Nanobody edits against a putative RNA pseudouridine synthase

The target is a putative RNA pseudouridine synthase from Fusobacterium mortiferum, possibly a single domain of it.

Target sequence: MHRLDRDTSGVMLFAKSEELKEKLQNDWKDIVKERIYTALVEGEIKNDTGTISSWLTESKAMKVHSSPKDNGGQHAVTHYRKIRANKDYSLLEVQLETGRKNQIRVHMESLGHPVAGDKKYGAHTNPLKRLGLHASTLAFIHPVTGELVRFSAPVPKAFLLYSK

Starting nanobody, numbered sequentially along the chain: EVQLVESGGGLVQPGGSLRLSCAASGFTFSRYAMAWFRQAPGKEREFVAESLRTGYTNYGASVVGRFTMSRDDSKNTVYLQMNSLRAEDTAVYYCAAYAFDDRGSVYEYWGQGTLVTVSS

Here is the predicted structure of the unmutated complex.
Amino acid sequence: MHRLDRDTSGVMLFAKSEELKEKLQNDWKDIVKERIYTALVEGEIKNDTGTISSWLTESKAMKVHSSPKDNGGQHAVTHYRKIRANKDYSLLEVQLETGRKNQIRVHMESLGHPVAGDKKYGAHTNPLKRLGLHASTLAFIHPVTGELVRFSAPVPKAFLLYSK
Amino acid sequence: EVQLVESGGGLVQPGGSLRLSCAASGFTFSRYAMAWFRQAPGKEREFVAESLRTGYTNYGASVVGRFTMSRDDSKNTVYLQMNSLRAEDTAVYYCAAYAFDDRGSVYEYWGQGTLVTVSS
Repeated sequence: MHRLDRDTSGVMLFAKSEELKEKLQNDWKDIVKERIYTALVEGEIKNDTGTISSWLTESKAMKVHSSPKDNGGQHAVTHYRKIRANKDYSLLEVQLETGRKNQIRVHMESLGHPVAGDKKYGAHTNPLKRLGLHASTLAFIHPVTGELVRFSAPVPKAFLLYSK
Repeated sequence: EVQLVESGGGLVQPGGSLRLSCAASGFTFSRYAMAWFRQAPGKEREFVAESLRTGYTNYGASVVGRFTMSRDDSKNTVYLQMNSLRAEDTAVYYCAAYAFDDRGSVYEYWGQGTLVTVSS
């Protein structure tokens, strides 16, 4: 249900039955409470927080493009909070309002701070030898029990190393 | 100081063509998306075309297939080639530049506009 881009690490969610899968899919927007990622991005972000709201389109080459104006694409909203930064990298906590394809990656490119290792979306470095994006927390209301369920995966130590 | 200066507007017959230009100064041109909007009398400003920083282009539904946007980074200029013009294309055409800052706020700059009249 909760799917990750090919190279993103962290929390994934699988349904055990077709009935549960369909209920999760149909209700997902209403029951999701937290989708939190950790991102290592290039450069020093100056502000403590930010919000990117844009319209996403996809080219025939399967690349997502972000426009700050409504161009008929899909609206996408990403929030970030700076955990820390140095002159080369920033470590961000990223919270999604929407879950569009490649959303975090294209939004960070839009800010001029590509996700580290993200060659497709403008990165110039690959310090981690992988995409610097990690799905840290997923929280949702279980559609059968009604209980809040929260899963977390710890941030890889290498992300911390390059942002110290 | 940022400036966007449109030119190339004028009177044209239906079915004709015009090429608009927008010369930009006062910012790093390659870091901005460039766009054209238009506003007909009594109507709201309408998206016409954009050229994103990556070079990817998008067009409004009413102009796709008839208008082509291009940019020349060496001259800090964008163009709008308008073909198969119709009376409905009559409007003031505005050049715009936009980019995100670190916070995600959108910087927007607008030109003064150039009038295109398509007389039937």

All structures here are predicted, and every binding outcome is computed from them rather than measured.

In round 1, variant L52T+F100Y is predicted to be a severely compromised binder. In the parent, the starting design, CDR2 Leu52 rests against target His65 and Ser67, and CDR3 Phe100 lies against target Ile52, Pro68 and Ser110. The variant cannot be placed reliably on the target. Both edits put a hydroxyl on a nonpolar contact, which may be costly to bury, but their effects cannot be separated.

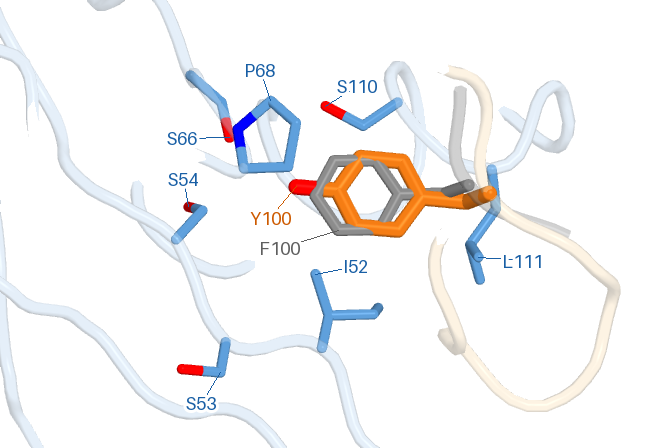
F100Y near target Ile52, Pro68 and Ser110, with the old side chain gray, the new one orange and target residues blue. Dashes in these pictures mark polar contacts in a single prediction; a bond that most other predictions lack is treated as absent in the text.

With N58T+F100V in round 2, the modelled hold on the target tightens. CDR2 Asn58 only grazes target Thr57 and Asn71, whereas Thr58 settles against Asn71. Val100 keeps the contact with target Pro68 and gives up Ile52 and Ser110. Compact, branched side chains may fit these sites well, although this round cannot credit either edit alone. Both are carried forward in the new parent.

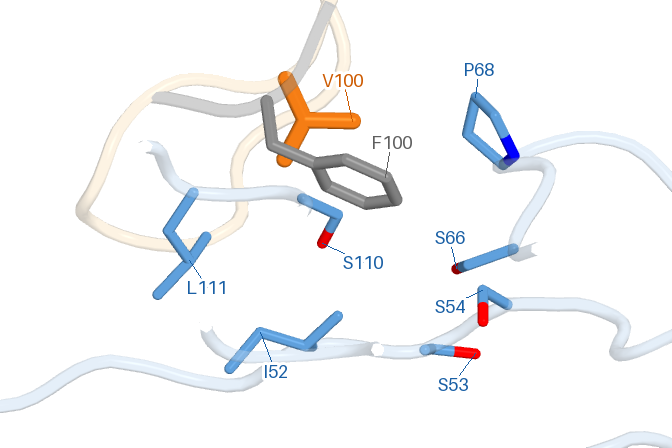
F100V near target Ile52, Pro68 and Ser110.

In round 3, the V106Y edit in CDR3 sharply decreases predicted affinity. Tyr106 meets target Pro68, as valine does, but binder Val100 loses its contact with that proline, while binder Leu52 gains one with target Ser67. The larger ring probably disturbs the way the loop closes around Pro68. The parent is retained.

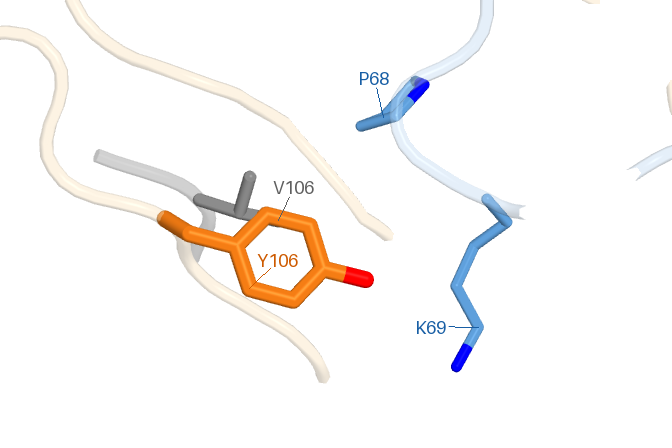
V106Y beside target Pro68 and Lys69.

In round 4, variant R103G is computed to be a weaker binder than the parent. CDR3 Arg103 lies along target Asn47 and hydrogen-bonds to it, while its backbone pairs with that of target Thr51. Glycine preserves only the backbone bond. Elsewhere, binder Phe37 loses target Lys69 and binder Leu52 gains target Ser67. The arginine side chain appears to add something that the backbone cannot supply, and it stays.

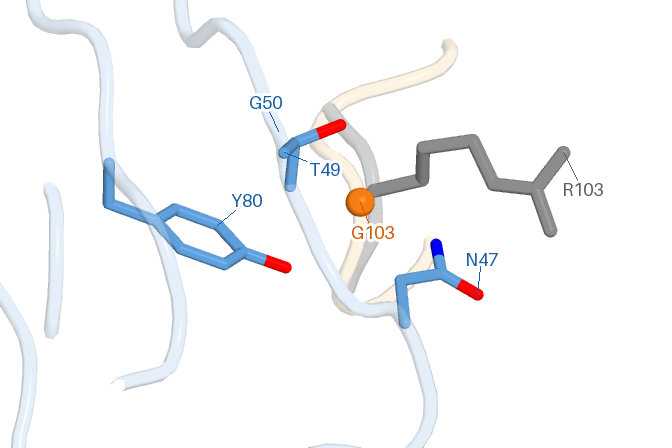
R103G near target Asn47, Thr49 and Gly50.

With R103N+G104V in round 5, the predicted hold loosens greatly. No dependable binding arrangement emerges. Asparagine is much shorter than the arginine that reaches target Asn47, and valine adds bulk where binder Gly104 skims target Thr51, Ile52 and Leu111. Either edit could unsettle this stretch of CDR3, and neither is kept.

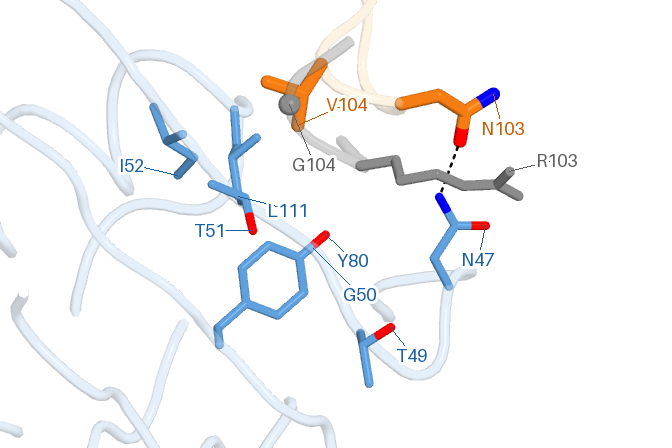
R103N+G104V near target Asn47, Thr51, Ile52 and Leu111.

In round 6, D102Y+V106L strongly decreases the expected affinity. In the parent, CDR3 Asp102 hydrogen-bonds to target Asn47 and, through its backbone, to target Tyr80. Tyr102 makes neither bond and leans on target Lys46 instead. Leu106 still touches target Pro68, but binder Arg103 loses its backbone pairing with target Thr51. The missing hydrogen bonds are a plausible cause, though either larger side chain might displace the loop. The parent stands.

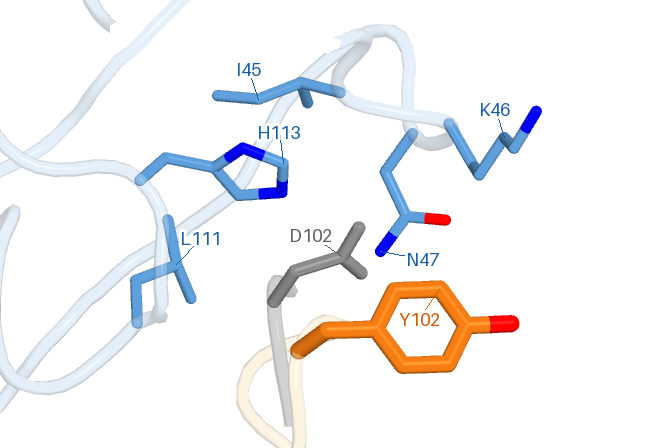
D102Y near target Lys46, Asn47 and His113.

In round 7, variant G104S+E108Y is predicted to be a far poorer binder. Its position on the target is uncertain. Tyrosine removes the negative charge with which CDR3 Glu108 forms a salt bridge to target Lys69, and serine introduces a side chain at the closely approaching Gly104. Both are credible liabilities, and the pair is discarded.

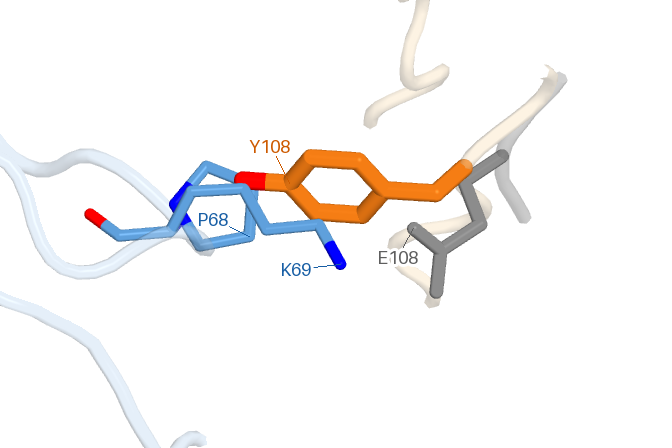
E108Y near target Pro68 and Lys69, with the variant laid onto the parent's pose.

With T58F+D101L in round 8, the computed hold loosens markedly. The nanobody adopts a different pose. Binder Thr58 sits against target Asn71 in the parent, but Phe58 lies among target His79, Tyr80, Arg81, Glu93 and Gln95. In CDR3, a glancing contact from Asp101 to target Leu111 becomes one from Leu101 to target Ser53. Since the whole binder moves, the new contacts say little about either original site. Neither edit is carried forward.

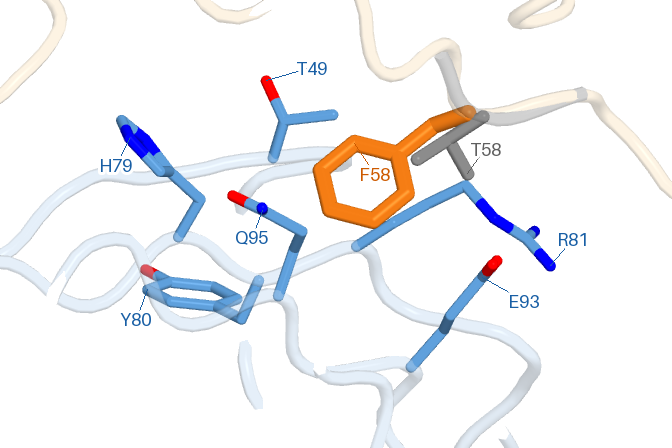
T58F near target His79, Tyr80, Arg81, Glu93 and Gln95, with the old binder laid onto the new pose.

In round 9, the R103M edit greatly decreases predicted affinity. The model gives no trustworthy placement for the variant. Methionine retains much of arginine's length but lacks the charged, hydrogen-bonding tip, so length alone seems insufficient beside target Asn47. The contacts do not explain why it fares worse than glycine. Arg103 remains.

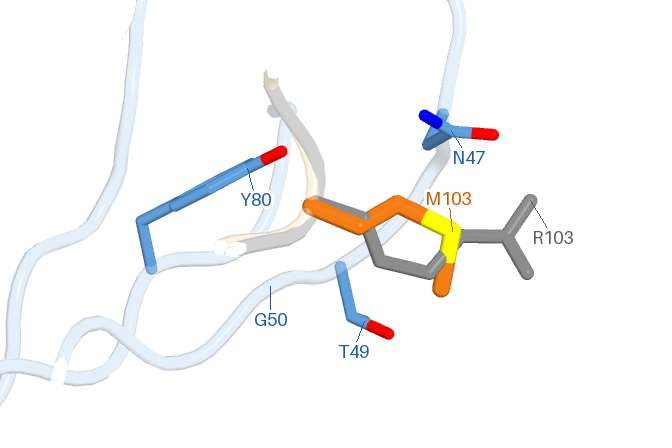
R103M near target Asn47, Thr49 and Gly50.

In round 10, variant D102E is predicted to be an improved binder. Glu102 keeps aspartate's hydrogen bond to target Asn47 and its backbone bond to target Tyr80. It also bonds to target His113 and to the backbone of target Lys46 and Asn47, and it nestles against target Ile45 and Lys46. The extra methylene apparently carries the carboxylate within reach of more donors in these loops, a role that tyrosine does not fill. This variant becomes the parent.

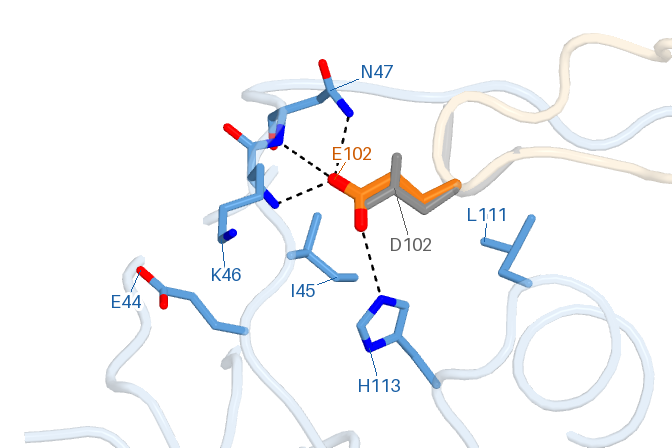
D102E near target Ile45, Lys46, Asn47 and His113.

With Y56S+V100S in round 11, the modelled hold becomes much looser. In the parent, the ring of CDR2 Tyr56 covers target Ser59 and His65, and binder Val100 meets target Pro68. The variant has no well-defined position on the target. Serine offers little nonpolar surface at either site, which probably matters, but the share of each edit is unknown. Both are dropped.

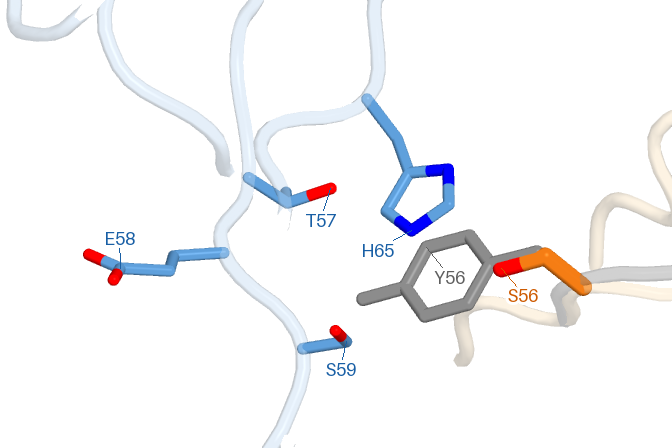
Y56S near target Ser59 and His65, with the variant laid onto the parent's pose.

In round 12, E50M+T58D decreases the computed affinity. CDR2 Glu50 hydrogen-bonds to target Ser67 and Asn71, whereas Met50 only brushes target Ser67, Pro68 and Lys69. Asp58 replaces threonine's packing against Asn71 with a hydrogen bond. Binder Leu52 and Glu102 gain packing with target Ser66 and His113, respectively, but binder Val100 loses target Pro68. The gains seem not to offset the lost Glu50 bonds and proline contact, although neither edit is isolated. The parent is unchanged.

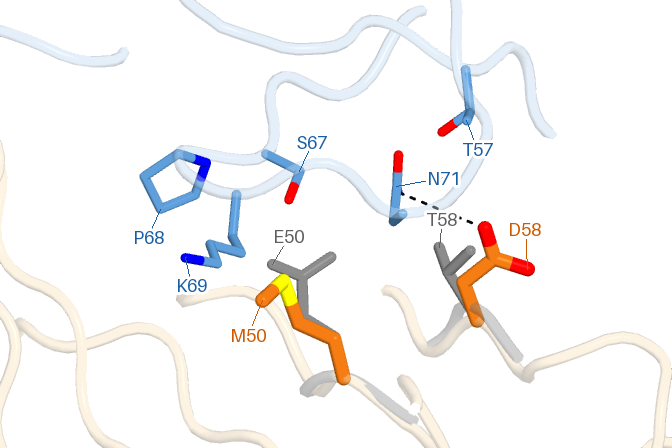
E50M+T58D near target Ser67, Pro68, Lys69 and Asn71.

In round 13, variant R103G, now made alongside Glu102, is predicted to be a compromised binder. In this parent Arg103 rests on target Asn47 without hydrogen-bonding to it. Glycine again keeps the backbone pairing with target Thr51 and loses Asn47, and binder Glu102 also loses a hydrogen bond to Asn47. Arginine may therefore help hold that target residue in place for its neighbor, and it is retained.

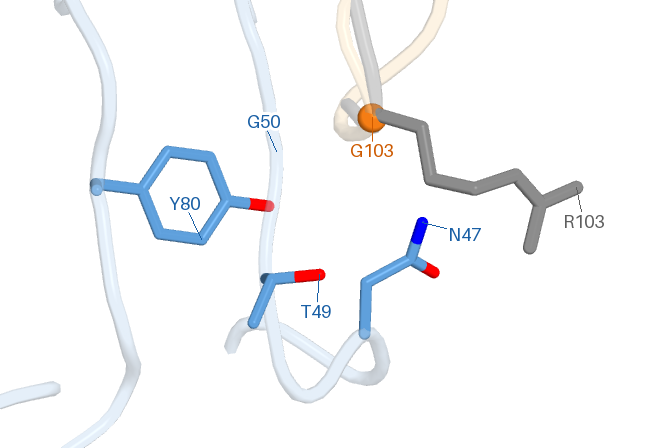
R103G near target Asn47, Gly50 and Tyr80.

With G104R in round 14, the expected hold loosens drastically. The variant finds no reliable seat on the target. Binder Gly104 passes close to target Thr51, Ile52 and Leu111, so there may be no room for a side chain, or the loop may need a backbone conformation that favors glycine. Either reading fits the valine and serine variants, though only arginine is tested alone. Glycine stays.

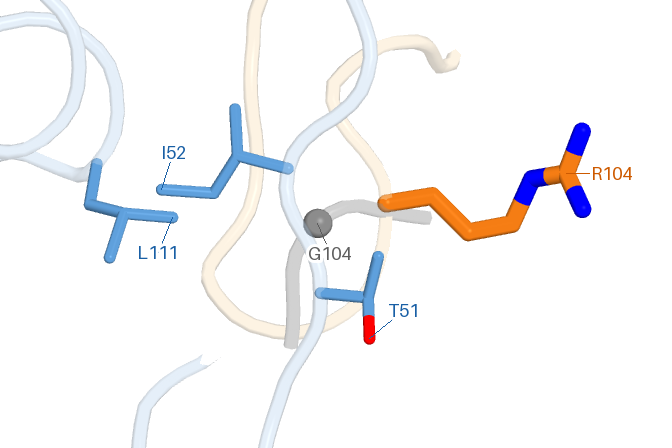
G104R beside target Thr51, Ile52 and Leu111.

In round 15, the V100F edit, which restores the starting residue, decreases predicted affinity. Val100 engages only target Pro68, while Phe100 also reaches target Ile52, Ser54, Ser110 and Leu111. Binder Arg53 gains a hydrogen bond to the backbone of target Glu109, but binder Thr58 loses target Asn71. A broader contact is thus not necessarily a better one, and the ring may tilt the binder away from Asn71. This single edit favors valine and suggests that it contributed in round 2. The parent is kept.

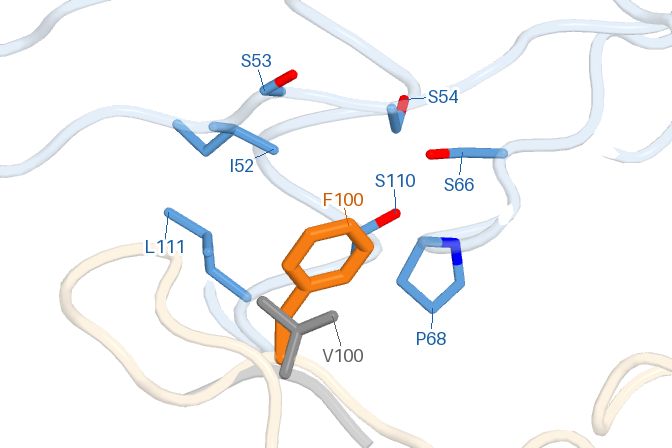
V100F near target Ile52, Ser54, Pro68, Ser110 and Leu111.

The best design is the round 10 variant, N58T+F100V+D102E. It is predicted to bind far better than the starting nanobody, with moderate confidence in the modelled interface.

Final sequence: EVQLVESGGGLVQPGGSLRLSCAASGFTFSRYAMAWFRQAPGKEREFVAESLRTGYTTYGASVVGRFTMSRDDSKNTVYLQMNSLRAEDTAVYYCAAYAVDERGSVYEYWGQGTLVTVSS

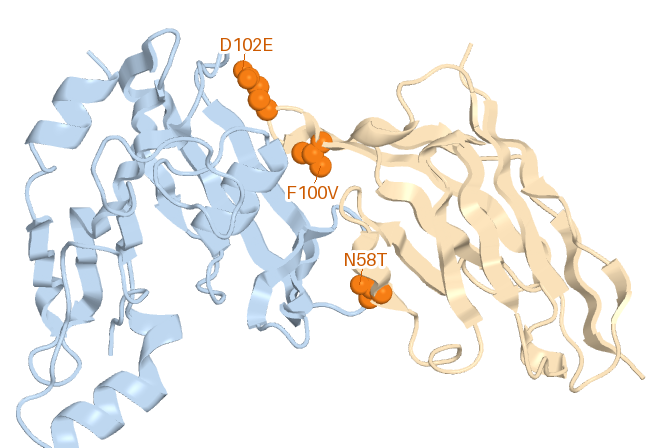
The whole final complex, with the target pale blue, the binder pale orange and the side chains that differ from the start as orange spheres.

The predictions favor a binder that grips two regions of this target. At the first, around target Ile45 to Asn47, Thr51, Tyr80 and His113, they favor a long acidic side chain at binder position 102, arginine at 103 and glycine at 104. Glu102 supplies a network of hydrogen bonds, Arg103 supports Asn47 and pairs with the Thr51 backbone, and Gly104 appears to permit the close approach.

At the second, from target His65 to Asn71, they favor compact nonpolar side chains at binder positions 100 and 106, which flank Pro68 together with Tyr98. Binder Glu50 bonds to target Ser67 and Asn71, Glu108 pairs with Lys69, Thr58 meets Asn71, and Leu52 and Tyr56 cover His65, although these five positions are altered only in paired edits. Binder Tyr98 and the framework residues Phe37 and Phe47, which meet target Lys69 and Asn71 respectively, are untested. The predictions argue against aromatic bulk at 100 or 106, replacing Arg103, adding a side chain at 104 and, less certainly, removing the acidic groups at 50, 102 and 108.